Engineer: The target is a YokE-like PH domain-containing protein: MPYSLQPEIQSSLAKIDFIQRYKALSEKFSHRENTLENYENEKVIAVFESLGYKARFMKKENFFIVGEVKNKDFYTFRFNISLKYGLVEFIWSARYNGEVRVGNSWDMFVKVLSNGSERLPAVCFHSYDELKEIMKIAFEMYEDFKRELIPIYS

The starting minibinder is: MSLELDVIFLAEDEEMSLRKVRASRRLPDGRREIVSLTVIVRGDDVEFVDVDADLAPDLSDEEVFEELKELIVELAEERGMDVLEFLNYLRE

In silico complex, binder last:
């Protein structure tokens, strides 16, 4: 693998049981027919906000920035989400003192942590209610991830 | 078959950006075939560093890496752009 994850990122992903949780999510939501490709950004944002997360669409980055947490001098966390084609691309990014510590999709985390031995089906959604189910689980994972990293980045 | 390209930013700092370039087409059965490359941009330098062909099961990662990279270069040349200019063009 041409990439490696920073040590604290690898440790935190292991501590929150990331691979098994993502695998369970992928197994439940991998039916690829009739995905909701024609979603409205405002309705997507409403889903994230109904779960307690502020969101905005970033046209230049081609994703939603969701649940941003900033401590001006220490860290920034973002959950970036692309929904193009009705597929949920999960992207976590974190900065510490202006440096990127992690910035990649969940499928890349699986690839690195498994040394290329695992591939998971894409997570798909077919309605805004299904997106809410998916994101409820994903946000629980995000909170656990942040909880592990914030003490390190403080 | 219409081929769609887009770019997703994964991360960036003062020295570099990580981006995912995706190529997508709709198959006759209605499913989407998607392949992607991860790209590191440092100043004017562009490095293609990884490939994902999970949603294109009839293609190997090696075939996708070389074919998509060559396609990006060809499309940039057709527009009179270098690769970085083209990747920024796709961003919009």
């Amino acid at each position: 693998m041409p990439y490696s994850l920073q040590p604290e990122i690898q440790s935190s992903l292991a501590k929150i049981d990331f691979i098994q949780r993502y695998k369970a999510l992928s197994e439940k939501f991998s039916h690829r027919e009739n995905t909701l490709e024609n979603y409205e950004n405002e309705k997507v944002i409403a889903v994230f906000e109904s779960l307690g997360y502020k969101a905005r669409f970033m046209k230049k980055e081609n994703f939603f920035i969701v649940g941003e947490v900033k401590n001006k001098d220490f860290y920034t966390f973002r959950f970036n989400i692309s929904l193009k084609y009705g597929l949920v691309e999960f992207i976590w990014s974190a900065r510490y003192n202006g440096e990127v510590r992690v910035g990649n999709s969940w499928d890349m985390f699986v690839k690195v942590l498994s040394n290329g031995s695992e591939r998971l089906p894409a997570v798909c959604f077919h309605s805004y209610d299904e997106l809410k189910e998916i994101m409820k689980i994903a946000f629980e994972m995000y909170e656990d991830f942040k909880r592990e990293l914030i003490p390190i980045y403080s | 078959m219409s081929l769609e390209l887009d770019v997703i930013f994964l991360a960036e700092d003062e020295e570099m950006s990580l981006r995912k370039v995706r190529a997508s087409r709709r198959l006759p059965d209605g499913r989407r075939e998607i392949v992607s490359l991860t790209v590191i941009v440092r100043g004017d330098d562009v490095e293609f560093v990884d490939v994902d062909a999970d949603l294109a099961p009839d293609l190997s990662d090696e075939e996708v890496f070389e074919e998509l990279k060559e396609l990006i270069v060809e499309l940039a040349e057709e527009r009179g752009m270098d690769v970085l200019e083209f990747l920024n063009y796709l961003r919009e």

All complexes here are modeled and all binding outcomes predicted from them, not measured.

What does L10->V do in the binder's first strand?

Analyst: Predicted binding stays about the same, so the starting design remains the current lead. Leucine rests against target I91 and N104. The shorter valine trades that packing for contact with target S105 and backbone hydrogen bonds to N104 and S105, apparently an even exchange.

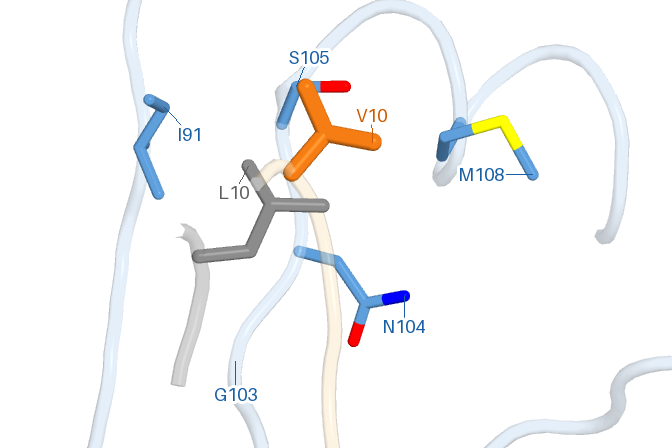
L10->V near target I91, N104 and S105, with the old side chain gray, the new one orange and target residues blue. Only one of the repeated predictions is pictured each time, with dashes for its possible hydrogen bonds; the text goes by what most predictions agree on, which may be fewer bonds.

Engineer: And E92->D, at the binder's C-terminus?

Analyst: It is expected to bind about as well and is not kept. Neither acid holds a steady contact with the target.

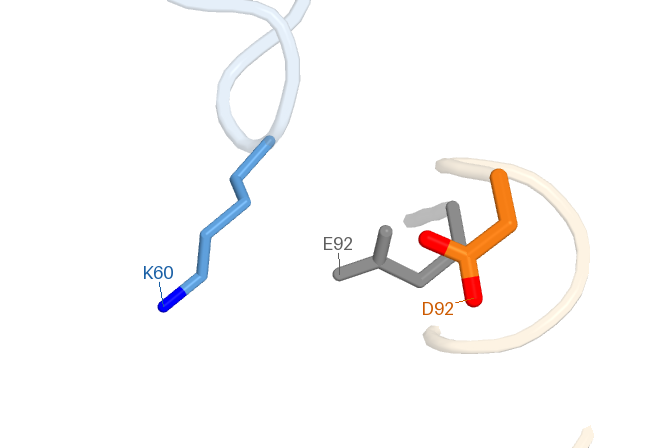
E92->D with target K60.

Engineer: What about D13->V + D52->H, in the first and fourth strands?

Analyst: The pair is a comparable predicted binder, so the lead stands. Either residue at binder position 13 touches target V100. Histidine removes a negative charge beside target D107 and leans on target R119, but binder D54 loses its packing there, perhaps cancelling any gain.

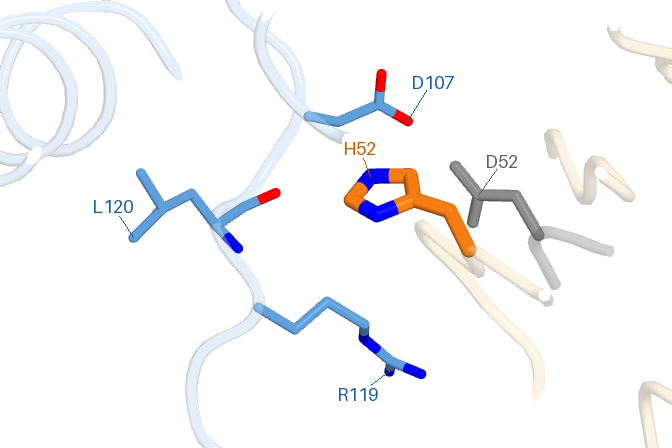
D52->H with target D107, R119 and L120.

Engineer: How does E12->Q fare in the first strand?

Analyst: It is a better predicted binder and becomes the current lead. The backbone hydrogen bond to target R95 persists, while binder V7 and I8 gain contacts with target N62, and I8 with target E89. Removing the charge may help the strand settle.

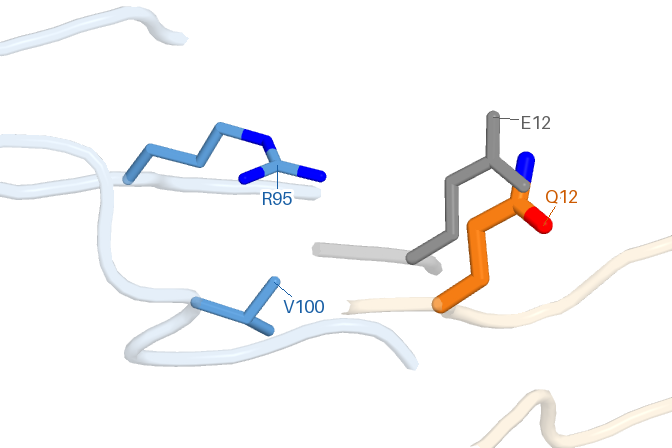
E12->Q with target R95 and V100.

Engineer: What comes of R26->Q + R32->D, in the second and third strands?

Analyst: This is expected to be a far weaker binder and is dropped. Both arginines form salt bridges with target E37, and binder R32 also lies against target Y85. After the changes, the binder cannot be placed reliably. Lost attraction and a new acid near E37 are plausible causes, but the step does not separate the changes.

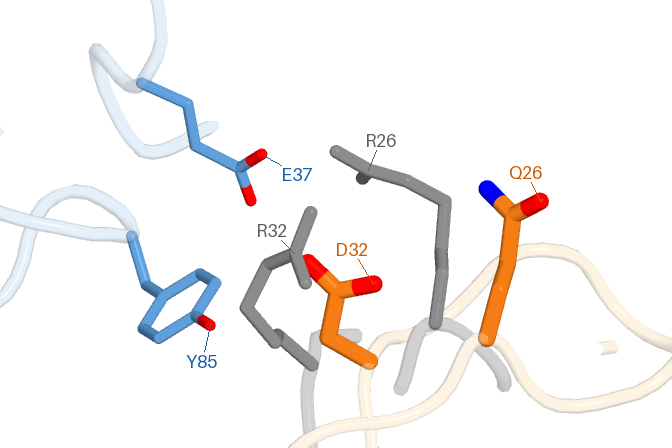
R26->Q + R32->D with target E37 and Y85.

Engineer: And I8->L, in the first strand?

Analyst: A far better predicted binder results, and it takes the lead. Isoleucine touches target N62, S82 and E89. Leucine keeps the latter two and reaches the hydrophobic F63 and I91, suggesting that branching farther from the backbone suits this patch.

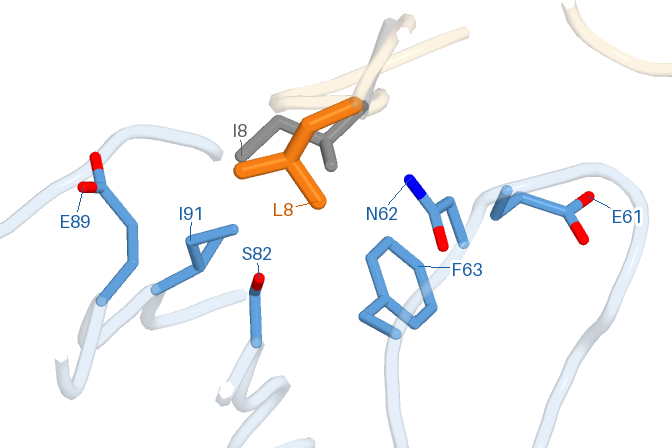
I8->L with target N62, F63, S82, E89 and I91.

Engineer: What does R22->E do in the second strand?

Analyst: It makes a far poorer predicted binder and is discarded. Arginine hydrogen-bonds to target S82. Glutamate forms a salt bridge with target K84 but sits near the negative E89, and the binder shifts position. Repulsion may outweigh the new pairing.

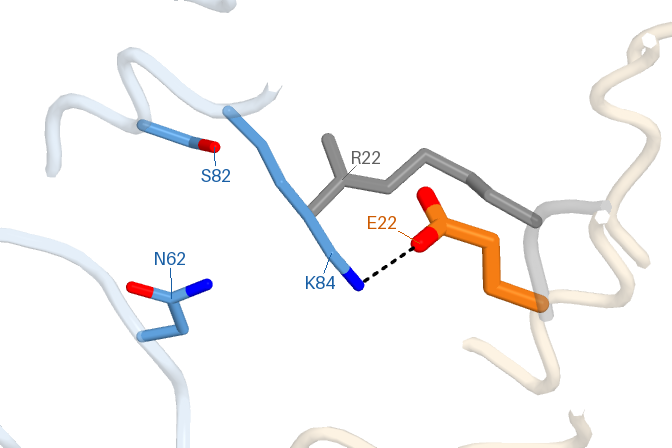
R22->E with target N62, S82 and K84.

Engineer: How about E33->L, in the third strand?

Analyst: A weaker binder is expected, so glutamate stays. It only grazes target R32, and leucine makes no lasting contact, which explains little. Farther away, binder F9 and Q12 lose contacts with target K60 and E61, though other contacts appear.

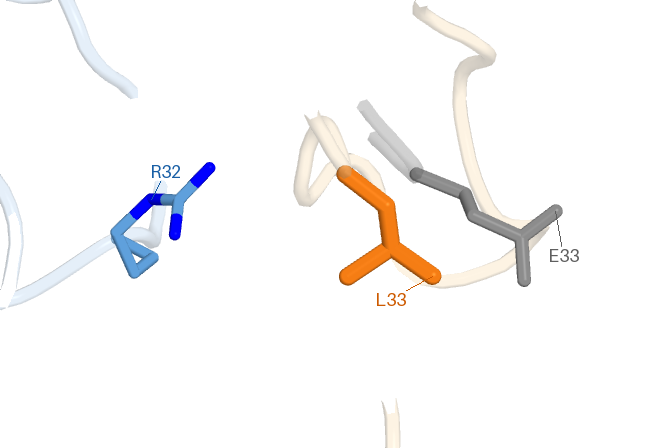
E33->L with target R32.

Engineer: What about S24->A + P57->V, in the second strand and a loop?

Analyst: Together they give a better predicted binder, and both are carried forward. Alanine sits against target Y85 as serine does, and neither residue at binder position 57 steadily touches the target. Binder E4, K20 and V51 gain contacts with target Y85, E89 and K111, respectively, but neither change can be credited alone.

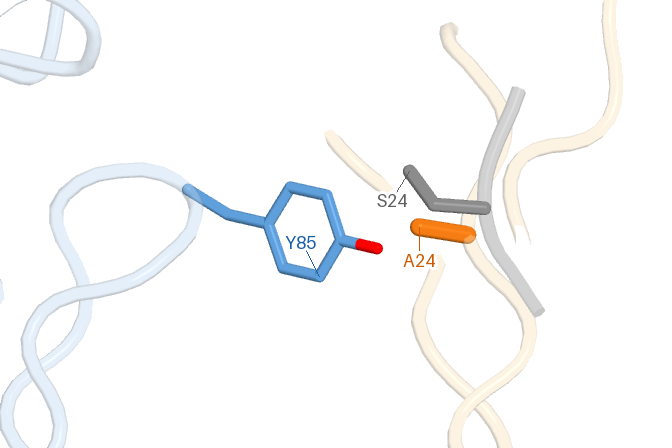
S24->A with target Y85.

Engineer: And R32->V + T38->H, both in the third strand?

Analyst: That design is expected to be a far weaker binder, so the lead holds. Valine keeps the backbone hydrogen bond to target R32 and the contact with Y85 but loses the salt bridge to E37. At binder position 38, threonine touches target Y3, whereas the larger histidine meets M108. Either change could be responsible on this evidence.

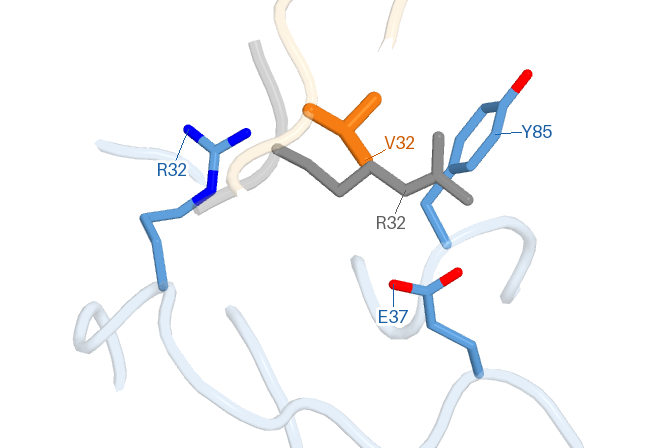
Binder R32->V with target R32, E37 and Y85.

Engineer: What happens with L8->Y + D52->E, in the first and fourth strands?

Analyst: The result is a better predicted binder and the new current lead. Tyrosine preserves packing against target F63 and I91 and adds a hydrogen bond to E89. The longer glutamate gives up a salt bridge with target R119 but hydrogen-bonds to S105 and touches M108, while still lying near the negative D107. Both could contribute.

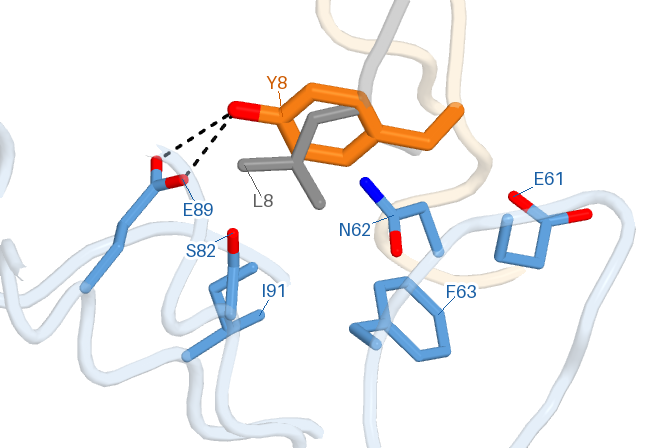
L8->Y with target F63, E89 and I91.

Engineer: What does R32->V do by itself?

Analyst: Predicted binding is essentially unchanged, and arginine stays. Valine again keeps the contacts with target R32 and Y85, while binder R26 takes over the salt bridge to target E37. This points toward T38->H as the cause of the earlier loss, although the lead has changed since then.

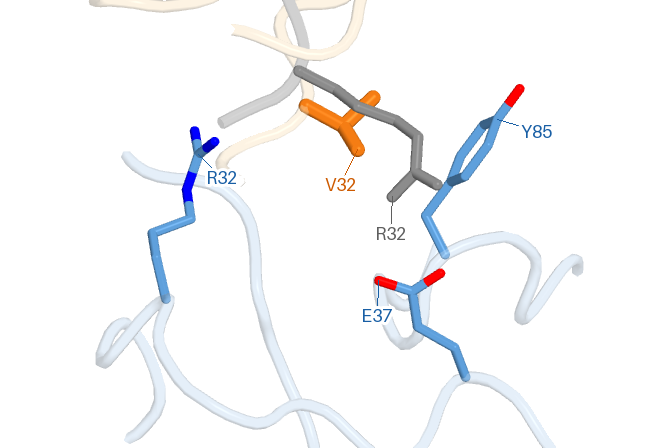
Binder R32->V alone, with target R32, E37 and Y85.

Engineer: And L55->P, in the loop after the fourth strand?

Analyst: It is a similar predicted binder and is not adopted. Proline keeps leucine's contacts with target R119 and P121 and adds L120, with no evident benefit.

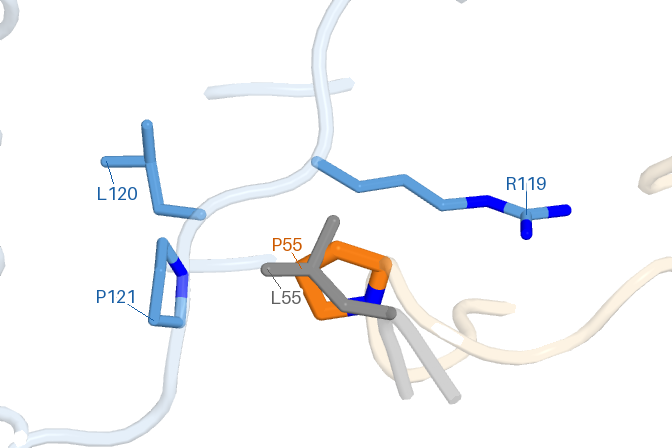
L55->P with target R119, L120 and P121.

Engineer: How does L18->M fare in the second strand?

Analyst: Expected binding is about level, so leucine remains. It touches target G103, whereas the flexible methionine meets Y3, seemingly an equivalent contact.

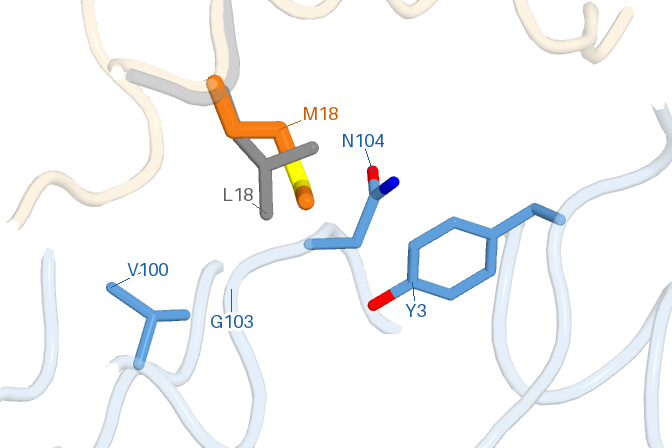
L18->M with target Y3 and G103.

Engineer: What about Y8->H, in the first strand?

Analyst: It is a far poorer predicted binder and is set aside. Histidine keeps the hydrogen bond to target E89 but loses tyrosine's packing against E61, F63, E89 and I91. The smaller, more polar ring probably fails to cover the hydrophobic patch, and the hydrogen bond does not seem to compensate.

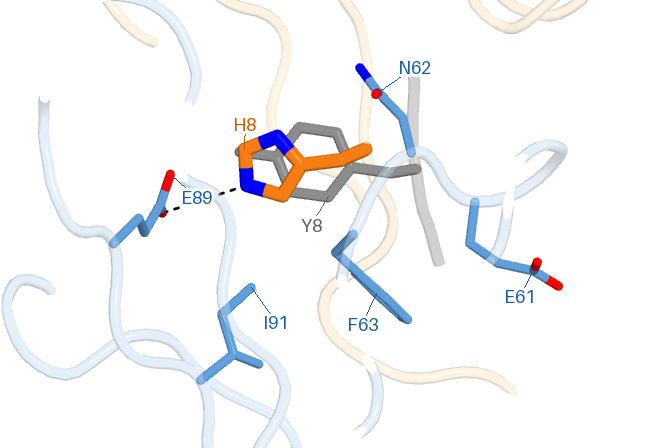
Y8->H with target E61, F63, E89 and I91.

Engineer: And Y8->L + L55->P?

Analyst: The combination is expected to be a weaker binder and is not kept. Leucine still covers target F63 and I91 but cannot hydrogen-bond to E89 through its side chain, and proline here touches only target R119. Since L55->P alone is neutral, losing tyrosine is the likelier cause, suggesting that binder position 8 benefits from packing and hydrogen bonding together.

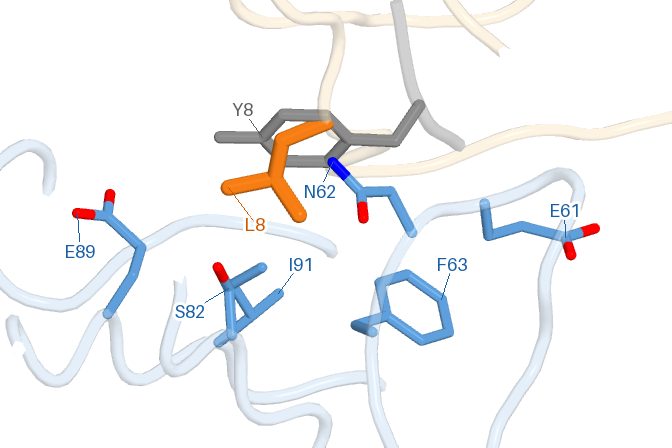
Y8->L with target F63, S82, E89 and I91.

Engineer: What does T38->H + L55->P give?

Analyst: A far poorer predicted binder, leaving the lead unchanged. Histidine keeps threonine's hydrogen bond to target N104 and adds contact with M108, while proline lies along target R119, L120 and P121. Elsewhere, binder F9 loses packing against target E61, and binder D13 loses contacts with target E99 and V100. Both steps containing T38->H fare badly with partners that are neutral alone, so histidine is the probable cause, perhaps because its bulk disturbs how the sheet sits.

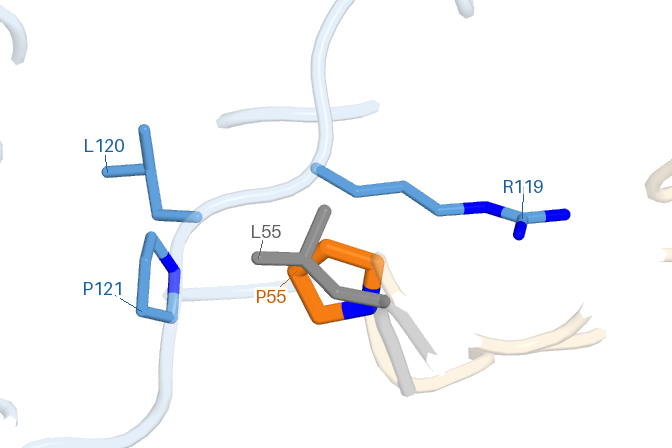
L55->P with target R119, L120 and P121.

Engineer: Which design is best overall?

Analyst: The current lead, carrying I8->Y + E12->Q + S24->A + D52->E + P57->V. It is expected to be a far stronger binder than the start, and its interface is predicted with confidence.

Its sequence is: MSLELDVYFLAQDEEMSLRKVRAARRLPDGRREIVSLTVIVRGDDVEFVDVEADLAVDLSDEEVFEELKELIVELAEERGMDVLEFLNYLRE

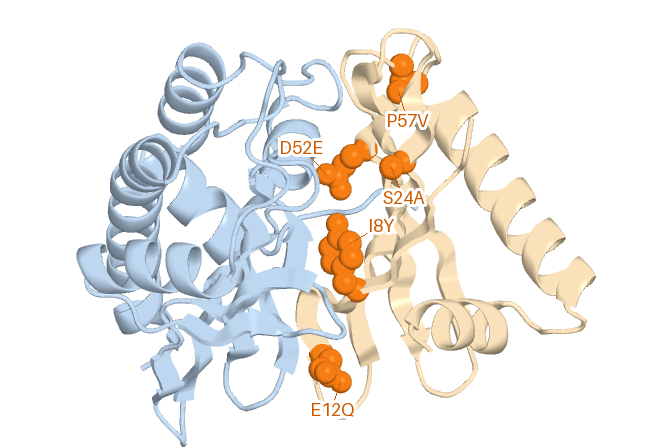
The final complex, with the target pale blue, the binder pale orange and side chains that differ from the start as orange spheres.

Engineer: What does this target want from a binder?

Analyst: The predictions favor a sheet anchored at binder position 8 by a side chain that covers target F63 and I91. Leucine serves, and tyrosine appears better still, probably because it also hydrogen-bonds to target E89. They also favor neutral glutamine at binder position 12, arginine at 22 facing target E89, and a small threonine at 38 beside target N104.

Around that core, binder A24, R32 and I34 lie against target Y85, and an arginine at binder position 26 or 32 pairs with target E37. Binder E52 reaches target S105 and M108, while binder D50, D54 and D61 meet the target's positive R32, K111 and R119, though these three acids are never varied. Binder A24, E52 and V57 arrive only in paired changes, so their individual value is uncertain.

The predictions argue against histidine at binder position 8 and probably 38, glutamate at 22, leucine at 33, and replacing the arginines at 26 and 32 together with glutamine and aspartate.